The binder, an antibody Fv, covered a patch of short strands and their flanking loops and helices on the small ribosomal subunit protein uS4 from unclassified Candidatus Peregrinibacteria. Nothing here rests on a binding experiment, since every structure and every effect was predicted.

Target sequence: MGRYTGPICRLCRREGVQLCNKHKCASVKRNFPPGMHGKDTHGKKSDYNKQLREKQKARRIFGISEKQMQKYYDKATASKEESGAQLVRQMEYRFDNIVFRSGIATTRRQARQFVAHGLLSLNGKRINVPSVQLKEGDTFEVRAKNKSMPLFVGFDKRKFITPKWLSLDAAQLSGKVIGKAEKEDLEPFIVPEMIIEFYSR

Starting design: VH: DVQLQESGPSLVKPSQTLSLTCSVTGDSKTIDTVSWIRKFPGNRLEYMGYVYSEDDAKYNPSLKSRISITRDTSKNQYYLDLNSVTTEDTATYYCANITLTYWGQGTLVTVSA VL: DIVLTQSPATLSVTPGNSVSLSCRASQSVSNKLHWYQQKSHESPRLLIKYAGVRESGIPSRFRGRGRGTRFRLSINSVETEDFGMYFCQQDSSSHYTFGGGTKLEIK

Computed backbone of the complex, before any changes:
């Protein structure tokens, strides 16, 4: 059926879903975590354990520290908006995640590396901090001197879907935040209410 | 190369709806959405807004009650409707991408009885 | 609305001389201030983005600077093809605004 798609994304395999931008991610065929074989999944979990696992899952998906997750929780609960969606927005608006959502990077790990190595500019300035959060109106771009790197060759020919709150210029390897990430645009494999409950304990 | 082209009537009567189309051709995969801008006699430019999904748009607040910007992604066409026009809506109308780097040629629309 | 005030409204210059155009914002736009040129019967052309970054293909005689509320566009050794209208534009929010323009004309 599917042809070999190269190395299996470890995060996609751990979560049992496609979390990368690769066309035919081999993890689609697997429905249990790597290294555990799925058989070790407990059928009985306390509410605490379920909430903890969901928080750890979100941290793994977005590649963030406990300190960062706590900070995002605090911001989300201080907001007038629904706390669950706002928590995920805090992570979705990270520069590294936006580079991933744009399709410029095929994984969030790669996106973080692209930003950390200074390959991109934000609003015309080189920014190498993956955790910087973008807001509506911000524009990002692969810096001109880096556009010819093999990593970016053929980008305009790749198949991917950008979320509606981002506008992408594939020829310039640039994008702009043009709207709010609505609930339907957020990472679908996270139940943020469980994370909110975990931290409200 | 990306090309944007405005089309529509050059004359509209007061109280009617001004309707324009922006067609995106060439390497159209480099443009996700379109902005509308107009230039009045006297060289004043006004940003009108953009659409970024079927139901979501950002409009200039001064036009919000009269403007609709929509798209048909299957045709790579974007539409501007401006209701209840007056002679003060006479302008050259442009479409452009969201960063205002690719612009159409512009189309002059005159509103007069 | 963030109001952009350009001055002077008209600037007459002999080719070969240098000029500086001003744009002032009613509130801070950080570096999200861009400069456009528009010649007669043409569409606007982006010259400078983010206050100081030249767009690809723009001659080095065009230079931008500024941040916050005060911005300038400099043209060293004006050439005959430089005459026309110059607009500043801000996109610090989704409600983009333009300045009233500066006409650069032959003296």
């Amino acid at each position: 059926m599917g042809r070999y798609t190269g190395p299996i994304c470890r995060l996609c395999r751990r979560e049992g879903v496609q979390l990368c931008n690769k066309h035919k991610c081999a993890s689609v065929k697997r429905n249990f975590p790597p290294g555990m074989h799925g058989k070790d999944t407990h059928g009985k979990k306390s509410d605490y354990n379920k909430q903890l696992r969901e928080k750890q899952k979100a941290r793994r998906i977005f590649g963030i520290s406990e300190k960062q997750m706590q900070k995002y929780y605090d911001k989300a609960t201080a907001s007038k908006e629904e706390s669950g969606a706002q928590l995920v927005r805090q992570m979705e608006y990270r520069f590294d995640n936006i580079v991933f959502r744009s399709g410029i990077a095929t994984t969030r790990r790669q996106a973080r590396q692209f930003v950390a190595h200074g390959l991109l500019s934000l609003n015309g300035k080189r920014i190498n901090v993956p955790s910087v959060q973008l807001k509506e109106g911000d524009t990002f771009e692969v810096r001109a001197k880096n556009k010819s790197m093999p990593l970016f060759v053929g980008f305009d020919k790749r198949k991917f879907i950008t979320p509606k709150w981002l506008s992408l210029d594939a020829a310039q390897l640039s994008g702009k935040v043009i709207g709010k990430a609505e609930k339907e645009d957020l990472e679908p494999f996270i139940v943020p209410e469980m994370i909110i409950e975990f931290y409200s304990r | 190369d990306v090309q944007l082209q405005e089309s529509g009537p050059s004359l509209v009567k007061p109280s009617q709806t001004l309707s324009l189309t922006c067609s995106v051709t060439g390497d159209s995969k480099t443009i996700d959405t379109v902005s509308w801008i107009r230039k009045f006699p006297g060289n004043r430019l006004e940003y009108m807004g953009y659409v970024y999904s079927e139901d979501d748009a950002k409009y200039n607040p001064s036009l919000k009650s009269r403007i609709s910007i929509t798209r048909d992604t299957s045709k790579n066409q974007y539409y501007l409707d401006l209701n209840s026009v007056t002679t003060e809506d006479t302008a050259t109308y442009y479409c452009a991408n969201i960063t205002l780097t690719y612009w159409g040629q512009g189309t002059l629309v005159t509103v007069s009885a | 609305d963030i109001v952009l005030t350009q001055s002077p409204a008209t600037l007459s210059v002999t080719p070969g001389n240098s000029v500086s155009l001003s744009c002032r914002a009613s509130q801070s736009v950080s570096n999200k201030l861009h400069w456009y040129q528009q010649k007669s019967h043409e569409s606007p052309r982006l010259l400078i983005k983010y206050a100081g970054v030249r767009e690809s293909g723009i001659p080095s005689r065009f230079r931008g600077r500024g941040r916050g509320t005060r911005f300038r566009l400099s043209i060293n050794s004006v050439e005959t093809e430089d005459f026309g209208m110059y607009f500043c534009q801000q996109d610090s929010s989704s409600h983009y605004t333009f300045g009233g323009g500066t006409k650069l004309e032959i003296k």

Residues are numbered sequentially along each chain, not by an antibody scheme.

## Design 1: heavy-chain 58

Histidine in place of heavy-chain Lys58, in CDR-H2, was strongly disfavored by the calculation. Lysine had formed a salt bridge with target Glu136, and the variant could not be placed reliably. Histidine, shorter and mostly neutral, probably could not maintain that pairing.

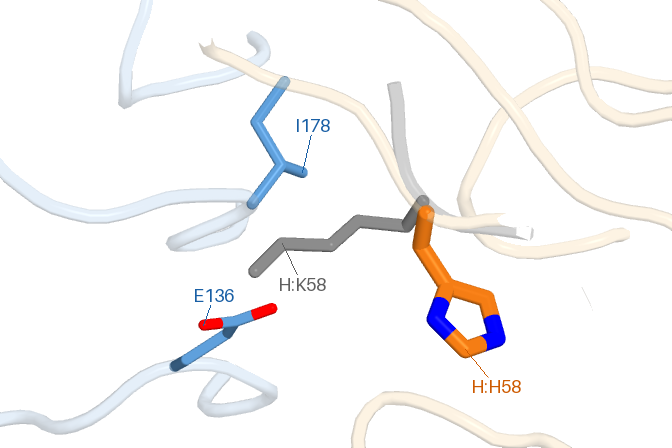
Histidine (orange) in place of heavy-chain Lys58 (gray), overlaid on the earlier pose, with target Glu136 and Ile178 (blue). Here and below, any dashes link polar atoms that lie close in one sampled model; the text goes by what most predictions agree on, which may be fewer bonds.

## Design 2: light-chain 50

Arginine in place of light-chain Tyr50, in CDR-L2, scored far below the starting design. Tyrosine had rested against target Asn123, Gly124 and Thr139, hydrogen-bonding to the last. Arginine lost Thr139 and paired with target Glu141, apparently displacing light-chain Lys49 rather than adding a salt bridge. Heavy-chain Ile98 also lost its packing against target Lys176.

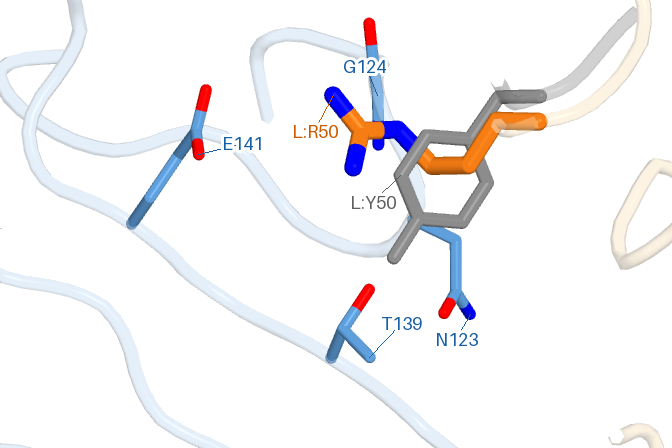
Arginine in place of light-chain Tyr50, with target Asn123, Gly124, Thr139 and Glu141.

## Design 3: heavy-chain 30

Glutamate in place of heavy-chain Thr30, in CDR-H1, was predicted to destabilize the complex greatly. Threonine had only grazed target Leu168 through Ala171, and no dependable binding mode emerged for glutamate. A longer, negative side chain may have fitted badly near target Asp169.

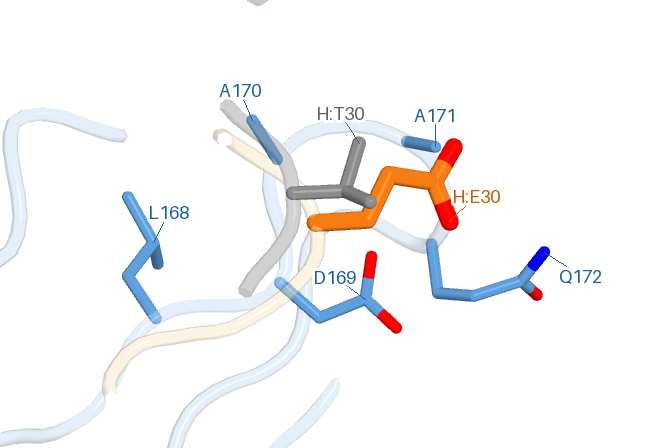
Glutamate in place of heavy-chain Thr30, overlaid on the earlier pose, with target Leu168 through Gln172.

## Design 4: heavy-chain 102

For proline in place of heavy-chain Tyr102, in CDR-H3, the predicted effect was strongly negative. Tyrosine had hydrogen-bonded to target Asp169, whereas the variant's placement was uncertain. Proline lacks the hydroxyl and constrains the backbone, and either could have mattered.

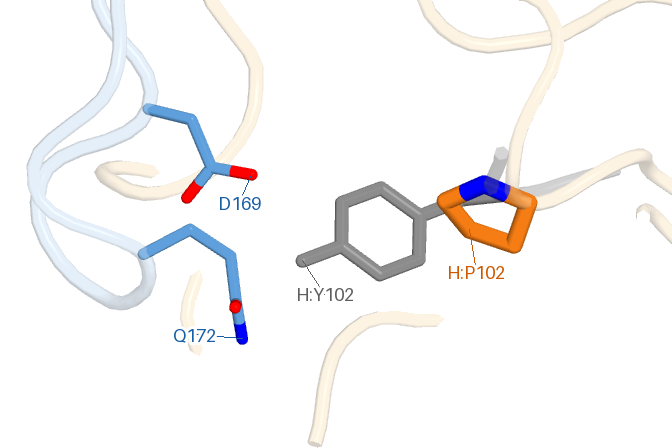
Proline in place of heavy-chain Tyr102, overlaid on the earlier pose, with target Asp169 and Gln172.

## Design 5: heavy-chain 29 and light-chain 50

Valine in place of heavy-chain Lys29, together with phenylalanine in place of light-chain Tyr50, scored above the starting design, and both edits were carried forward. In CDR-H1, lysine had made no lasting contact, and valine merely brushed target Asp156, but neighboring heavy-chain Thr30 now packed against target Ala170. Phenylalanine gave up the hydrogen bond while still covering target Asn123, Gly124 and Thr139, suggesting that the ring mattered more than the hydroxyl. Neither edit could be credited alone.

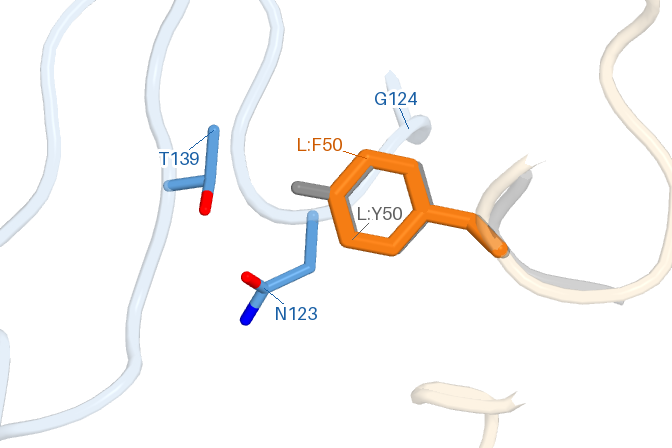
Phenylalanine in place of light-chain Tyr50, with target Asn123, Gly124 and Thr139.

## Design 6: heavy-chain 32

Arginine in place of heavy-chain Asp32, in CDR-H1, scored far below the best design so far. Aspartate had packed against target Ser167 and hydrogen-bonded to it. With arginine no trustworthy complex was obtained, perhaps because this version of the interface could not absorb losing that contact.

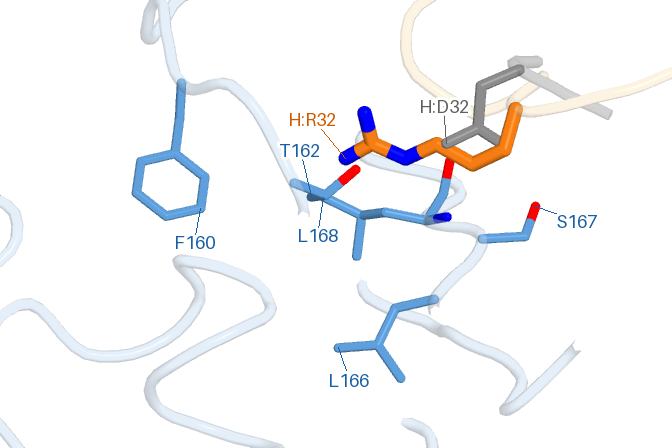
Arginine in place of heavy-chain Asp32, overlaid on the earlier pose, with target Thr162, Leu166, Ser167 and Leu168.

## Design 7: heavy-chain 58 and 99

The calculation strongly disfavored arginine in place of heavy-chain Lys58 combined with isoleucine in place of heavy-chain Thr99. Lysine had paired with target Glu136, and threonine, in CDR-H3, had skimmed target Lys176. The variant's position was unreliable. Keeping the positive charge was not enough, although either edit could have been responsible.

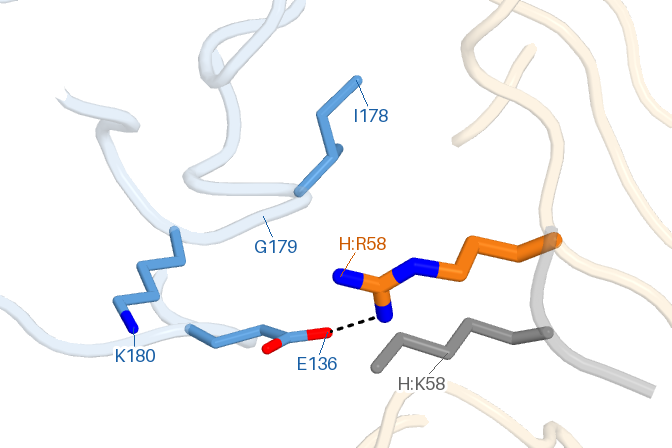
Arginine in place of heavy-chain Lys58, with target Glu136, Ile178, Gly179 and Lys180.

## Design 8: light-chain 91

With glutamine in place of light-chain Asp91, in CDR-L3, the predicted effect was large and negative. Aspartate had formed a salt bridge with target Lys176, and the variant had no well-defined binding mode. Glutamine is polar but neutral, so the missing charge was a likely cause.

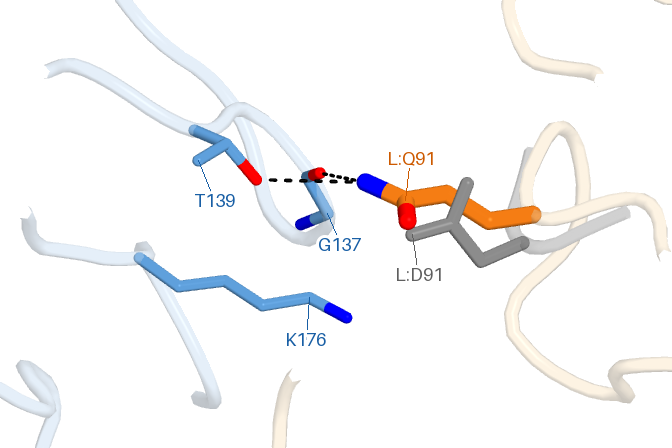
Glutamine in place of light-chain Asp91, with target Gly137, Thr139 and Lys176.

## Design 9: heavy-chain 32 and light-chain 91

Phenylalanine in place of heavy-chain Asp32, with serine in place of light-chain Asp91, was predicted to destabilize the complex severely. The edits removed the carboxylates that had engaged target Ser167 and Lys176, and no convincing arrangement resulted. Their shares of the loss could not be separated.

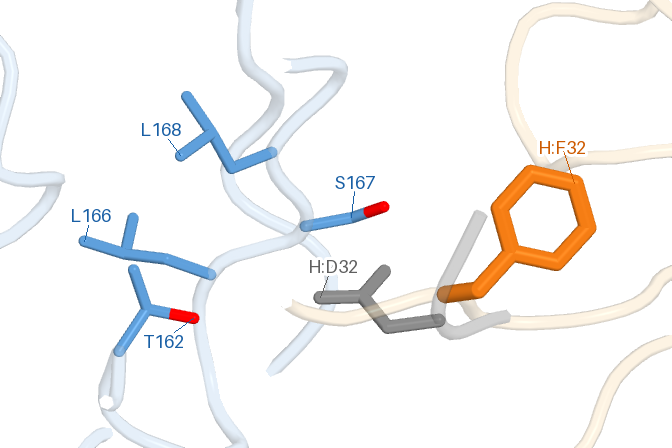
Phenylalanine in place of heavy-chain Asp32, with target Thr162, Leu166, Ser167 and Leu168.

## Design 10: heavy-chain 99

Phenylalanine in place of heavy-chain Thr99 was favored by the calculation and was carried forward. Where threonine had hardly reached target Lys176, the ring lay against target Thr139, Ser167 through Asp169, and Ser174 through Lys176. It probably filled empty space over the strands, outweighing the loss of heavy-chain Tyr102's packing against target Asp169.

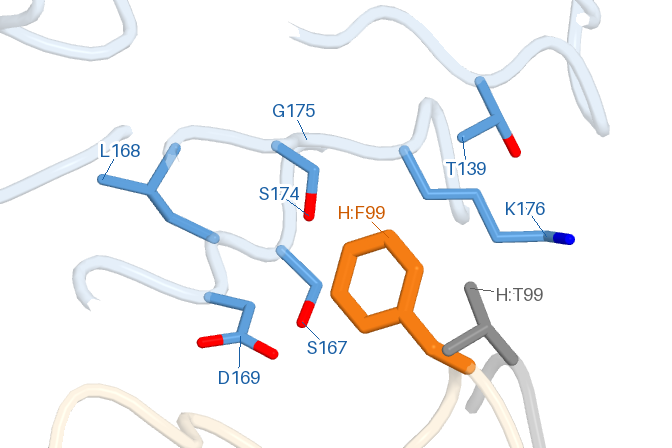
Phenylalanine in place of heavy-chain Thr99, with target Thr139, Ser167 through Asp169, and Ser174 through Lys176.

## Design 11: heavy-chain 56

Arginine in place of heavy-chain Asp56, in CDR-H2, was predicted to stabilize the complex and joined the best design so far. Aspartate had sat near the like charge of target Glu182. Arginine packed against target Lys164 and Glu182 and formed salt bridges with target Glu184 and Asp185. Complementing this acidic cluster seemed to outweigh the nearby positive charge of Lys164.

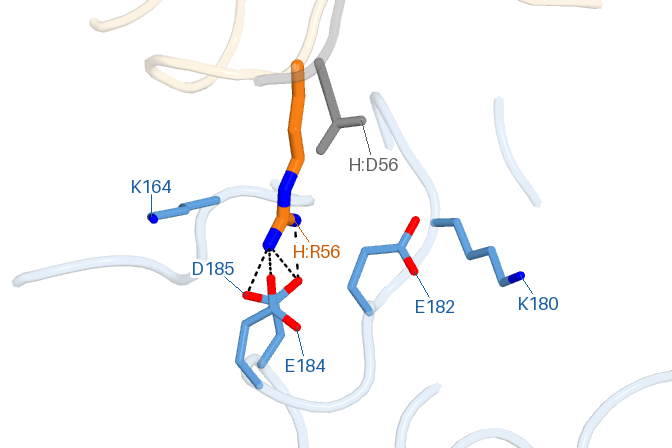
Arginine in place of heavy-chain Asp56, with target Lys164, Glu182, Glu184 and Asp185.

## Design 12: heavy-chain 32

Arginine in place of heavy-chain Asp32, now in the updated background, scored about level with the best design so far and was not kept. Aspartate's hydrogen bonds to target Ser167 and the Leu168 backbone gave way to bonds with target Thr162 and the Leu166 backbone, plus packing against target Lys164, Ser167 and Ile178. Since design 6, heavy-chain Phe99 and Arg56 had been added, and they may have steadied the complex enough to permit this exchange.

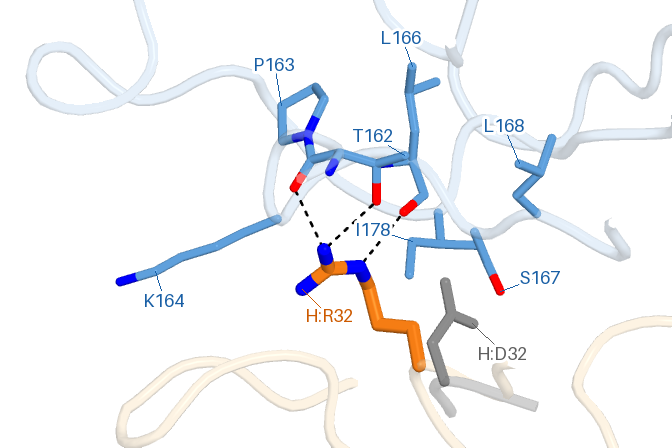
Arginine in place of heavy-chain Asp32, with target Thr162, Lys164, Leu166, Ser167, Leu168 and Ile178.

## Design 13: heavy-chain 56 and 99

Proline in place of heavy-chain Arg56, alongside isoleucine in place of heavy-chain Phe99, scored far below the best design so far. Both the salt bridges to target Glu184 and Asp185 and the ring over the strands were removed, and the variant could not be positioned with confidence. Either loss, or proline's rigidity, might have contributed.

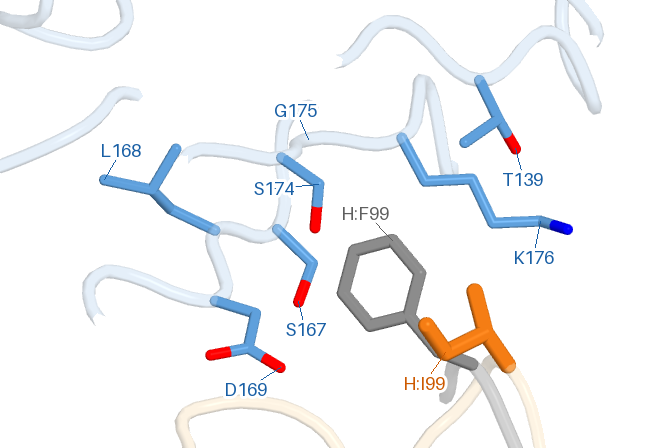
Isoleucine in place of heavy-chain Phe99, overlaid on the earlier pose, with target Thr139, Ser167 through Asp169, and Ser174 through Lys176.

## Design 14: heavy-chain 30

For valine in place of heavy-chain Thr30, the predicted effect was neutral, and threonine stayed. Threonine had packed against target Ala170 and Ala171, while the similarly shaped valine kept only Ala170, and heavy-chain Arg56 lost its packing against target Lys164. The hydroxyl appeared dispensable.

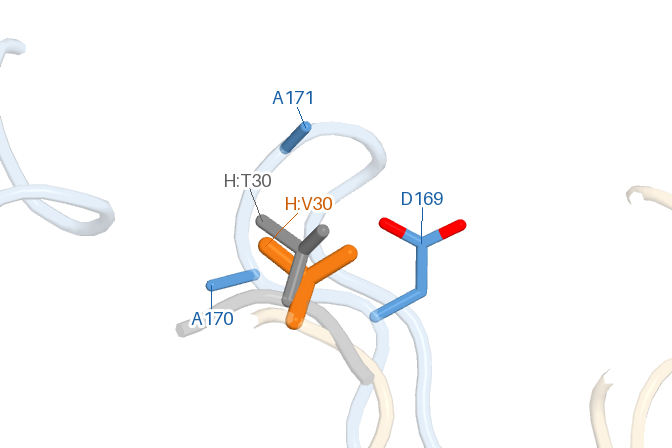
Valine in place of heavy-chain Thr30, with target Asp169, Ala170 and Ala171.

## Design 15: heavy-chain 56 and light-chain 91

Glutamate in place of heavy-chain Arg56, paired with glycine in place of light-chain Asp91, was disfavored by the calculation. Glutamate lost arginine's salt bridges and faced the like charge of target Glu182. Glycine abandoned target Lys176, which gained a hydrogen bond from light-chain Tyr96. Both edits removed charge pairs, so both plausibly contributed.

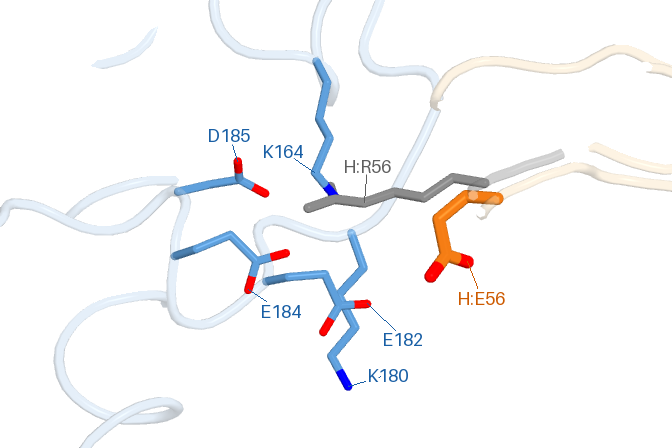
Glutamate in place of heavy-chain Arg56, with target Lys164, Glu182, Glu184 and Asp185.

## Design 16: light-chain 92

Aspartate in place of light-chain Ser92, in CDR-L3, left the predicted stability essentially unchanged and was not adopted. Serine had only brushed target Glu136, whereas aspartate formed a salt bridge with target Lys135. Light-chain Ser94 gained packing against target Glu136, and heavy-chain Phe99 lost it against target Ser167. These changes may have offset one another.

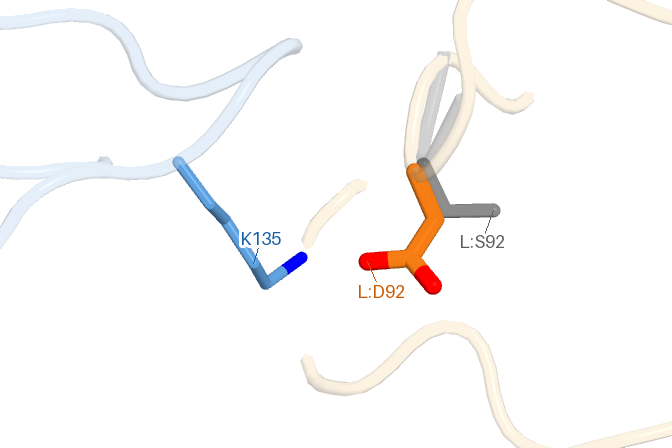
Aspartate in place of light-chain Ser92, with target Lys135.

## Design 17: light-chain 96

Histidine in place of light-chain Tyr96, in CDR-L3, was neither favored nor disfavored, and tyrosine remained. Both rings made only marginal contact with target Lys176, which may explain the tolerance. Heavy-chain Arg56 again lost its packing against target Lys164, at no evident cost.

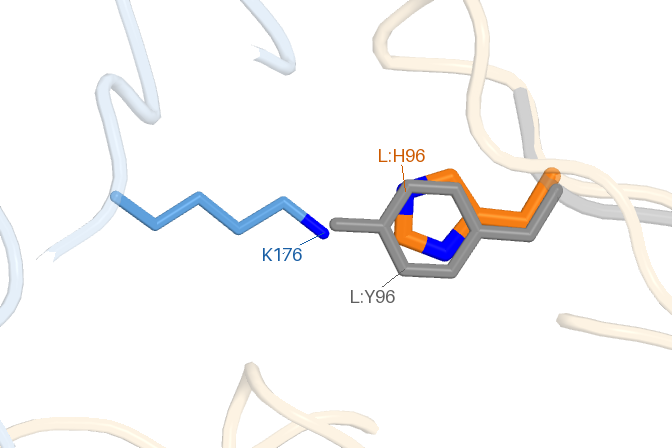
Histidine in place of light-chain Tyr96, with target Lys176.

## What the predictions favored

Design 11 was the best overall and scored far above the start, with a confidently modelled interface. It carried heavy-chain Val29, Arg56 and Phe99 and light-chain Phe50.

Final design: VH: DVQLQESGPSLVKPSQTLSLTCSVTGDSVTIDTVSWIRKFPGNRLEYMGYVYSEDRAKYNPSLKSRISITRDTSKNQYYLDLNSVTTEDTATYYCANIFLTYWGQGTLVTVSA VL: DIVLTQSPATLSVTPGNSVSLSCRASQSVSNKLHWYQQKSHESPRLLIKFAGVRESGIPSRFRGRGRGTRFRLSINSVETEDFGMYFCQQDSSSHYTFGGGTKLEIK

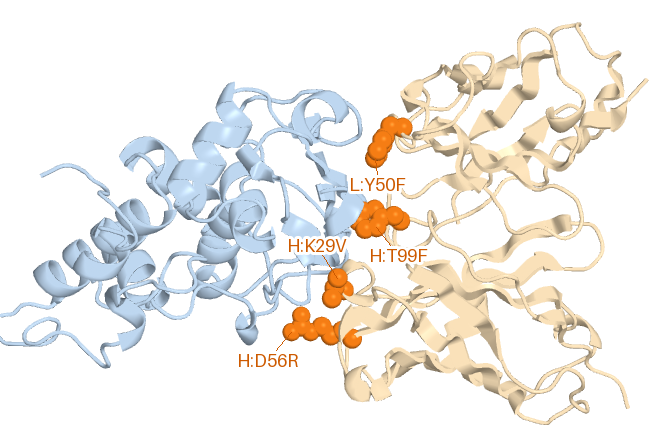
The final complex, with the target pale blue, the binder pale orange and the side chains that differ from the start as orange spheres.

The predictions favored aromatic rings at heavy-chain 99, over the target's strands, and at light-chain 50, against target Asn123, Gly124 and Thr139. They also favored complementary charges: heavy-chain Arg56 for target Glu184 and Asp185, heavy-chain Lys58 for target Glu136, and light-chain Asp91 for target Lys176. Heavy-chain 30 suited a small, branched side chain. At heavy-chain 32, aspartate was the safer choice, since arginine was tolerated only in the later background.

The calculations argued against removing those charge pairs, and against an acid at heavy-chain 30 or 56, arginine at light-chain 50 and proline at heavy-chain 102. A new salt bridge did not by itself guarantee better predicted binding.